Sequence variants of an antibody against a YfcL family protein

The surface this antibody covers is mostly helical, with a hydrophobic and aromatic patch, several acidic side chains and a short stretch of loop. It belongs to a YfcL family protein from Oceanospirillaceae, and the binder is an Fv, a pair of heavy-chain and light-chain variable domains.

Target sequence: MSEFLKSADLAYTNLSQREMAAGDNTDLLFFLSYLLGHLSLVSSCDQAEDLDATALTLGMDKSLEAAFAVDRLSDQDKDGIKSLWQEIVAEIRL

Starting antibody: VH: QVQLQESGPGLVKPSQTLSLTCSFSGFSLSTPGRMVGWIRQPSGKGLEWLAHIDWEDEKNYNPSLKSRLTISKDTSKNQVSLKITSVTAADTAVYFCARMLTNRDPNPSWGQGTLVTVSS VL: DIQMTQSTSSLSASVGDRVTITCRASQSIIPYLNWYQQKPGKAVKLLIYWVKYLQSGVPSRFSGSGSGTDYTLTISSLQQEDFATYFCQQDRGSTSTFGQGTKLEIK

Predicted starting complex, target first:
């Protein structure tokens, strides 16, 4: 697998583990569902076998920025989603 | 216990204004993150969202109906109202009010609905 | 605006069957996809929110999946009480749209 796909798999695993541990924390569940969905969109791109790990973080940043322009999100929601994604990036060493 | 109940005229003549009231209990629309909305269903057909209003008085309307719809709230009475102007037979439906699903409130609750018939 | 399509308007199945109901959005709506159940004479009931989370009191035989524009509601072993009409809903942004509904009839 490319470094792009390996990094996407690691991010999926980390987010899924956090989802299983989230309990009834509805804010966290929303942030996790949001990120898992965007990760699925970004990681399913054409040319994924030719991309590197930097392409994953760039793709996610672009996908989230575009979505934040149209989605019904508070500033707290946007901050929570961004902070959670940065935790994932740090934990999988991107 | 969350409950919502719709009230309306039952029968409305064409070209008149349809007025609906949602009375609810077990929650307050002043609570941050709360939103109440209206959905309708013509006989044998699907669900059509009409409008919603949130705790900050932000109002949103179905774009295809926006010119005919007005939503308002009276937080102290636990009521939300909907007006539909210039009704036609196409407005005949069961009208539901609901506490809507939101990012902060994934526990919606729907009323049982009230039938409104537009007929001469 | 965002259109929601349930291509199957009516579906017949037997008790014990695995049933799949599909829903397609005209553009990406992740994670703003919800599933509702409507039975005659009963209030409309949320089953699944944000693609896959089961609402409290909903039996575990119900599950949701999907991403982007394509979404699925699955009933793993159909029960008599599952006779109903099922609607998908998007609530992205400031508006909301329902699919046309899929009526599930038990043979």

Residues are numbered sequentially along each chain. At the start, the light chain covers target Leu29, Phe30, Ser33 and Tyr34 and forms salt bridges with target Glu19 and Asp71. The heavy chain meets target Arg72 through CDR-H2, while CDR-H3 reaches target Thr26, Asp27, Phe30 and Asp77.

Each round mutates the baseline, the best design so far, and is judged against it. All structures and effects on binding come from computation, not from experiment.

Problem, round 1: Light-chain Tyr32, in CDR-L1, rests against target Phe30, Tyr34 and Asp71. What does mutating it to Trp do?

Solution: Predicted binding is improved, and Trp32 joins the baseline. It keeps those contacts, reaches target Leu73 and donates a hydrogen bond to Asp71. The larger ring probably fills this site more completely, although heavy-chain Asn103 loses a hydrogen bond to the target backbone.

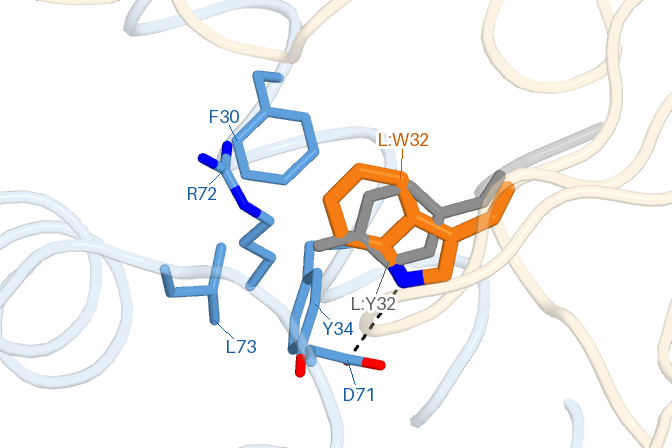
Light-chain Tyr32 to Trp, with the old side chain gray, the new one orange, and target Phe30, Tyr34, Asp71 and Leu73 blue. In every panel, a dashed line is a polar contact in that particular model; a bond that most other predictions lack is treated as absent in the text.

Problem, round 2: Heavy-chain Asn103, in CDR-H3, touches target Phe30 and hydrogen-bonds to Asp77. Light-chain Lys52, in CDR-L2, forms a salt bridge with target Glu19. What follows from Asn103 to Gly with Lys52 to His?

Solution: The predicted effect is strongly negative, so the baseline stands. Glycine loses the hydrogen bond and only grazes Phe30, while histidine replaces the salt bridge with a hydrogen bond. This round cannot separate the two costs.

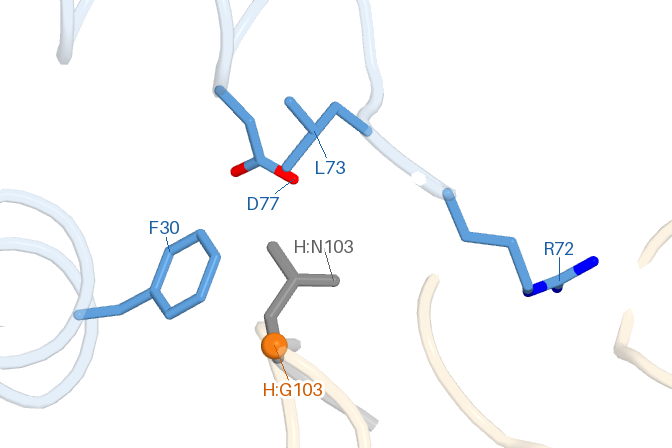
Heavy-chain Asn103 to Gly, beside target Phe30 and Asp77.

Problem, round 3: Light-chain Tyr53, in CDR-L2, lies against target Glu19, Leu29 and Ser33, hydrogen-bonding to Glu19 and the Leu29 backbone. How does Tyr53 to Arg fare?

Solution: The mutation is predicted to be advantageous and is carried forward. Arginine forms a salt bridge with Glu19 as light-chain Lys52 loses its own, and it still touches Leu29. A positive charge on a long aliphatic stem likely suits a spot where an acid sits near a hydrophobic residue.

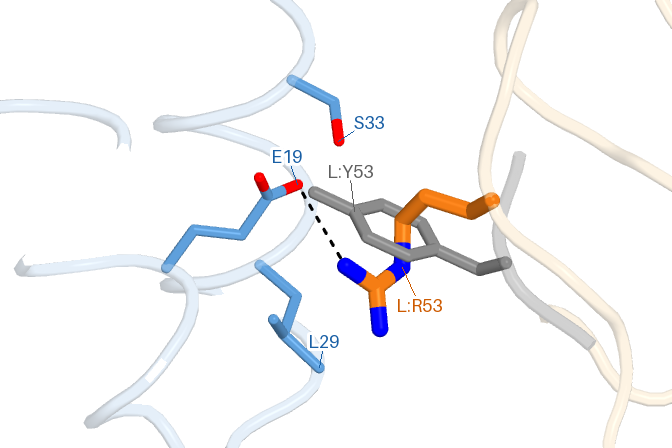
Light-chain Tyr53 to Arg, with target Glu19, Leu29 and Ser33.

Problem, round 4: Heavy-chain Arg104, in CDR-H3, pairs with target Asp27 and Asp77 in the starting model but only brushes target Thr26 in this baseline. What happens with Arg104 to Leu?

Solution: Predicted binding is reduced, and the mutation is dropped. The antibody docks differently, placing leucine against target Gly37, His38 and Leu41. A hydrophobic side chain may suit the original acidic surroundings poorly, though the shift makes a local explanation uncertain.

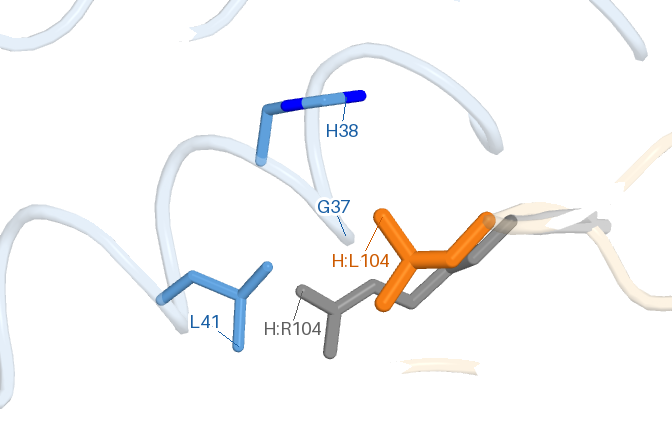
Heavy-chain Arg104 to Leu, with the old binder laid onto the new pose near target Gly37, His38 and Leu41.

Problem, round 5: Light-chain Pro31, in CDR-L1, sits against target Tyr34, and light-chain Arg53 engages target Glu19 and Leu29. What about Pro31 to Asn with Arg53 to Tyr?

Solution: This is a much poorer predicted binder and is set aside. Asparagine touches target Gly37 and hydrogen-bonds to the Ser33 backbone, while tyrosine trades the salt bridge for a hydrogen bond. Light-chain Trp32 loses its contact with target Leu73 and its hydrogen bond to Asp71. Reversing round 3 probably contributes, and removing proline may also loosen the loop.

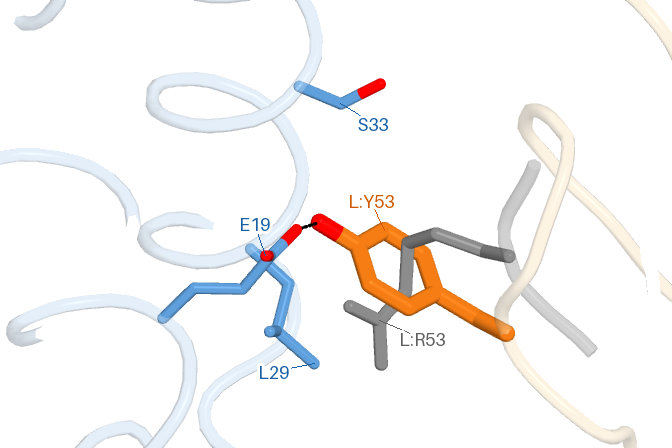
Light-chain Arg53 to Tyr, with target Glu19, Leu29 and Ser33.

Problem, round 6: Light-chain Pro31 and Trp32 together cover target Phe30, Tyr34, Asp71 and Leu73. How do Pro31 to Leu and Trp32 to Tyr compare?

Solution: Predicted binding is sharply reduced, and neither is kept. Leucine touches target Phe30, Ser33 and Tyr34, but tyrosine gives up Phe30, Leu73 and the Asp71 hydrogen bond. The added leucine contacts apparently do not compensate, though each mutation's share is unknown.

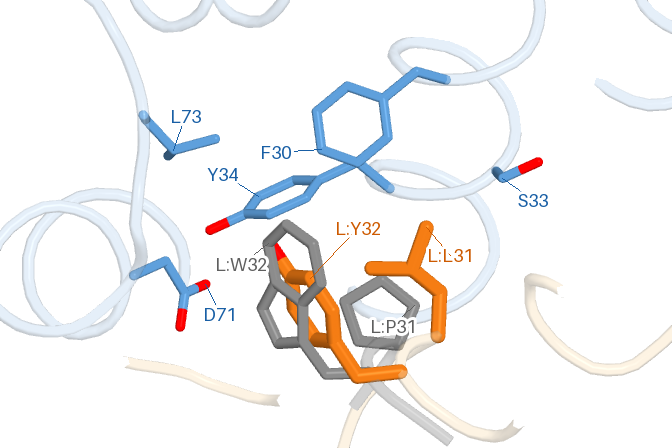
Light-chain Pro31 to Leu and Trp32 to Tyr, with target Phe30, Ser33, Tyr34, Asp71 and Leu73.

Problem, round 7: Heavy-chain Asn103 and light-chain Trp32 both touch target Phe30, and they hydrogen-bond to target Asp77 and Asp71 respectively. What comes of Asn103 to Pro with Trp32 to Tyr?

Solution: The pair is predicted to be very damaging and is discarded. Both new residues still meet Phe30, but the hydrogen bonds and the contact with target Leu73 disappear. Covering Phe30 alone seems insufficient.

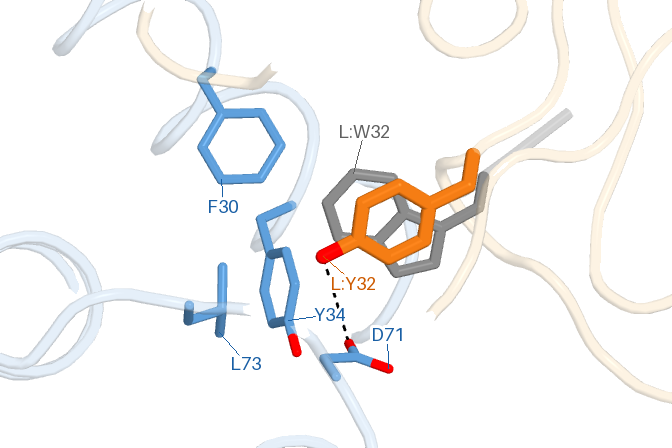
Light-chain Trp32 to Tyr, with target Phe30, Tyr34, Asp71 and Leu73.

Problem, round 8: Light-chain Pro31 leans on target Tyr34. What does Pro31 to Asp do by itself?

Solution: The predicted effect is strongly negative, so proline stays. The antibody cannot be placed reliably on the target, leaving no trustworthy contacts to explain the result. Lost loop rigidity or a charge beside an aromatic surface could be responsible.

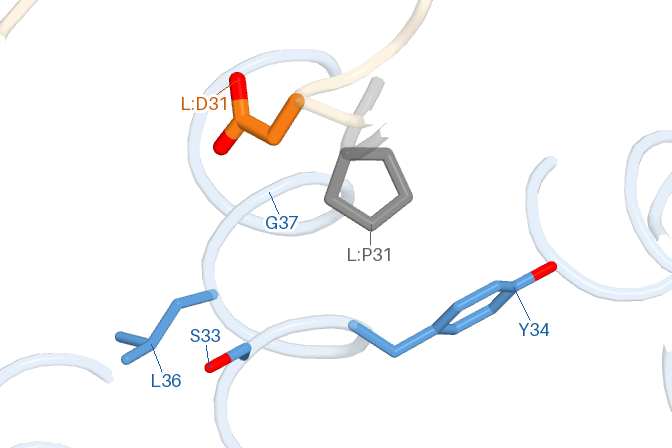
Light-chain Pro31 to Asp, near target Ser33, Tyr34, Leu36 and Gly37.

Problem, round 9: Heavy-chain Asp54, in CDR-H2, forms a salt bridge with target Arg72. What is the effect of Asp54 to Met?

Solution: Predicted binding is essentially unchanged, and the baseline keeps aspartate. Methionine lies against Arg72, and light-chain Lys52 regains its salt bridge with target Glyu19's carboxylate. These contacts may offset the lost charge pair, or that pair may contribute little.

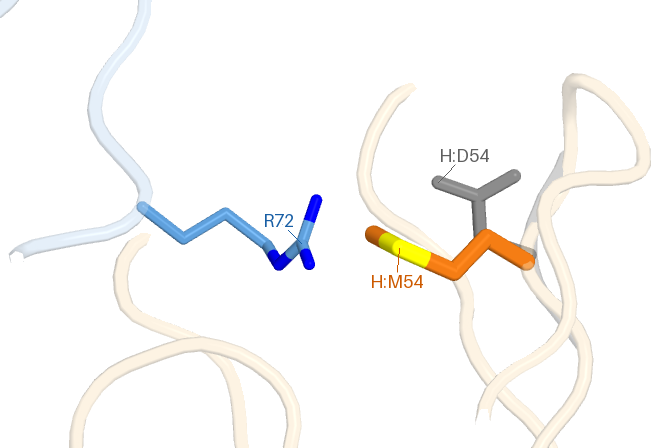
Heavy-chain Asp54 to Met, beside target Arg72.

Problem, round 10: Heavy-chain Asn103 contacts target Phe30 and hydrogen-bonds to Asp77. How does Asn103 to Asp fare?

Solution: The variant is a poorer predicted binder and is not kept. Aspartate still meets Phe30, but it puts a negative charge beside Asp77 in place of a hydrogen-bond donor. The two side chains are similar in shape, so repulsion and the missing bond are likely causes.

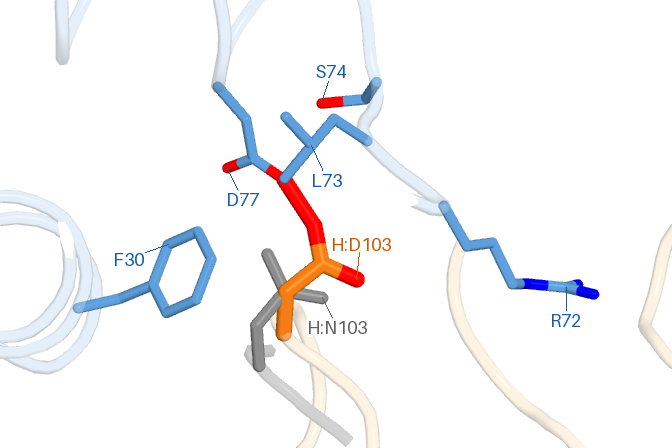
Heavy-chain Asn103 to Asp, with target Phe30, Ser74 and Asp77.

Problem, round 11: Heavy-chain Met35, in CDR-H1, hardly reaches target Arg72, and heavy-chain Arg104 only skims target Thr26. What happens with Met35 to Glu and Arg104 to Lys?

Solution: The predicted effect is positive, and both enter the baseline. Glutamate forms a salt bridge with Arg72, while lysine bridges target Asp27 and Asp77. Matching charges at both sites plausibly explains the gain, but neither mutation can be credited alone.

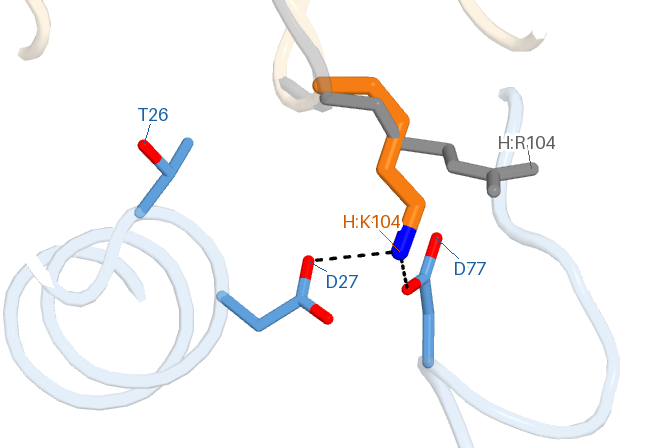
Heavy-chain Arg104 to Lys, with target Thr26, Asp27 and Asp77.

Problem, round 12: Heavy-chain Asn103 still touches target Phe30 and bonds to Asp77, now with a lysine next door. What does Asn103 to Asp do in this setting?

Solution: Predicted binding is again reduced, so asparagine remains. Aspartate keeps the Phe30 contact but sits close to Asp77 without the hydrogen bond. The neighbouring positive charge apparently cannot rescue this mismatch.

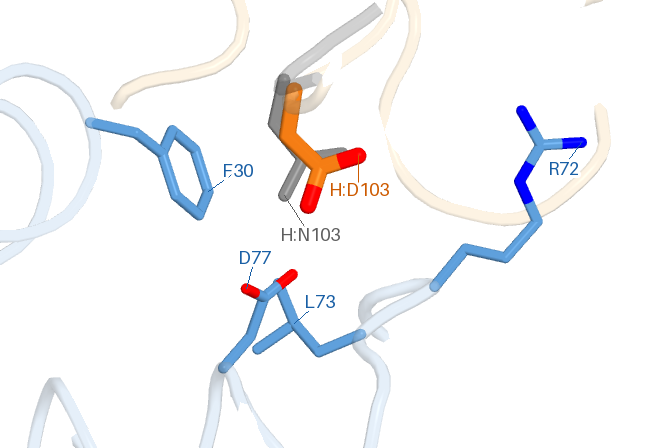
Heavy-chain Asn103 to Asp, with target Phe30, Arg72, Leu73 and Asp77.

Problem, round 13: Light-chain Ser28, in CDR-L1, and Ser94, in CDR-L3, make glancing contact with target Leu41 and Arg72 respectively. What if both are mutated to Thr?

Solution: The pair is predicted to be tolerated, with no clear gain, and is not adopted. Thr28 stays marginal, Thr94 settles against Arg72, and light-chain Ser67 loses its hydrogen bond to target Ser40. These small changes may cancel or simply matter little.

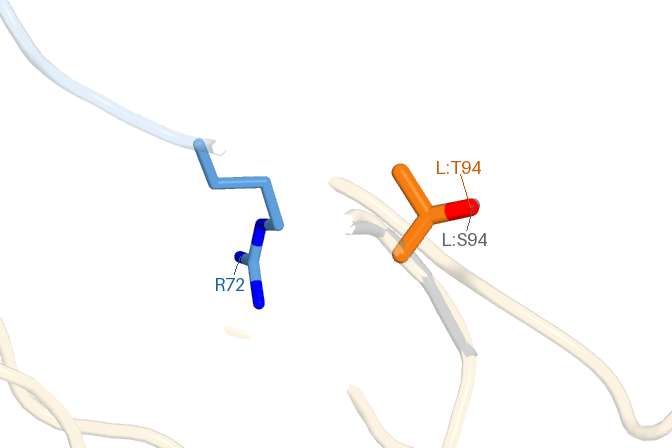
Light-chain Ser94 to Thr, beside target Arg72.

Problem, round 14: Heavy-chain Asp54 pairs its charge with target Arg72. How does Asp54 to Glu, one carbon longer, compare?

Solution: Predicted binding is about unchanged, and the baseline holds. Glutamate loses the salt bridge and scarcely contacts Arg72. Together with round 9, this suggests that this particular bridge is dispensable.

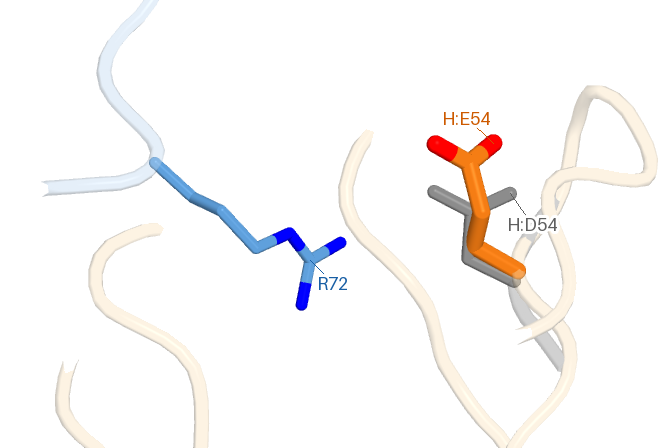
Heavy-chain Asp54 to Glu, beside target Arg72.

Problem, round 15: Heavy-chain Asn103 links target Phe30 and Asp77. What does Asn103 to Gly do alone?

Solution: It is predicted to be highly damaging and is rejected. Glycine only grazes target Thr26 and Phe30, the Asp77 bond vanishes, and light-chain Trp50 loses contact with target Leu29. Lost contacts and a more flexible loop probably explain this, and could account for much of round 2.

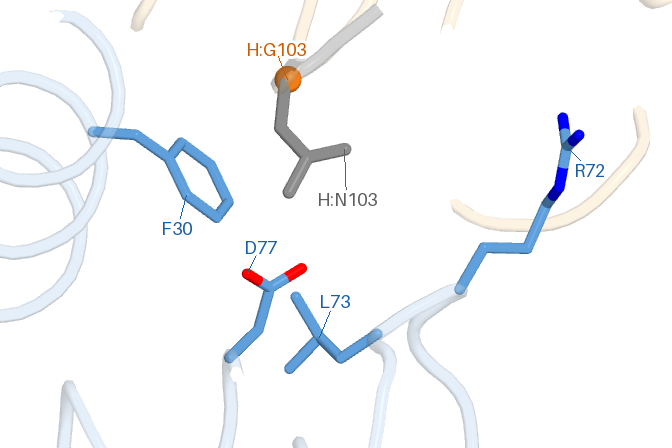
Heavy-chain Asn103 to Gly, with target Phe30, Arg72, Leu73 and Asp77.

Problem, round 16: In CDR-L2, light-chain Trp50 covers target Leu29, Phe30 and Ser33, while light-chain Arg53 holds target Glu19 and Leu29. What follows from Trp50 to Leu with Arg53 to Gly?

Solution: Predicted binding is greatly reduced, and neither is retained. Leucine keeps Phe30 and Ser33 but misses Leu29, and glycine makes no lasting contact. Uncovering Leu29 and removing a salt bridge may both contribute.

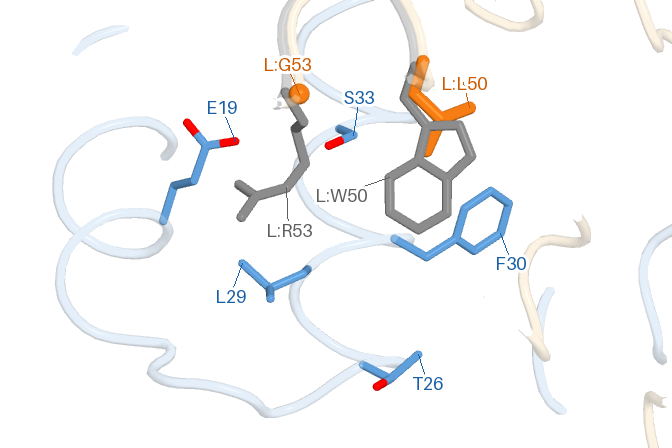
Light-chain Trp50 to Leu and Arg53 to Gly, with target Glu19, Leu29, Phe30 and Ser33.

The best design in the series is the round 11 variant, a far better predicted binder than the start, with a confidently modelled interface. It carries heavy-chain Met35 to Glu and Arg104 to Lys, plus light-chain Tyr32 to Trp and Tyr53 to Arg.

Final antibody: VH: QVQLQESGPGLVKPSQTLSLTCSFSGFSLSTPGREVGWIRQPSGKGLEWLAHIDWEDEKNYNPSLKSRLTISKDTSKNQVSLKITSVTAADTAVYFCARMLTNKDPNPSWGQGTLVTVSS VL: DIQMTQSTSSLSASVGDRVTITCRASQSIIPWLNWYQQKPGKAVKLLIYWVKRLQSGVPSRFSGSGSGTDYTLTISSLQQEDFATYFCQQDRGSTSTFGQGTKLEIK

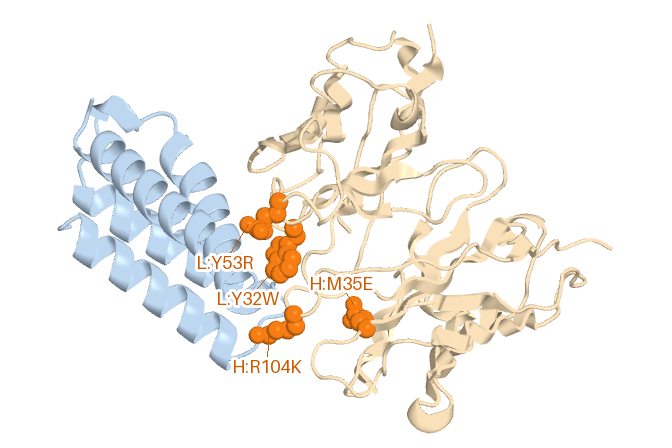
The whole final complex, with the target pale blue, the binder pale orange and side chains that differ from the start as orange spheres.

For this target, the predictions favor large aromatic side chains over its Leu29, Phe30, Tyr34 and Leu73. Light-chain Trp32 and Trp50 provide that cover, with compact Pro31 alongside, although Trp50 is only tested in a pair. They also favor a neutral hydrogen-bond donor, heavy-chain Asn103, between target Phe30 and Asp77.

Around that core, the predictions favor complementary charges: light-chain Arg53 against target Glu19 and, as a jointly tested pair, heavy-chain Lys104 against target Asp27 and Asp77 with heavy-chain Glu35 against target Arg72. Heavy-chain position 54 and light-chain positions 28 and 94 tolerate the substitutions tried. The choices to avoid, on these predictions, are glycine or aspartate at heavy-chain 103, leucine at heavy-chain 104, aspartate at light-chain 31, and trimming light-chain Trp50 and Arg53 together.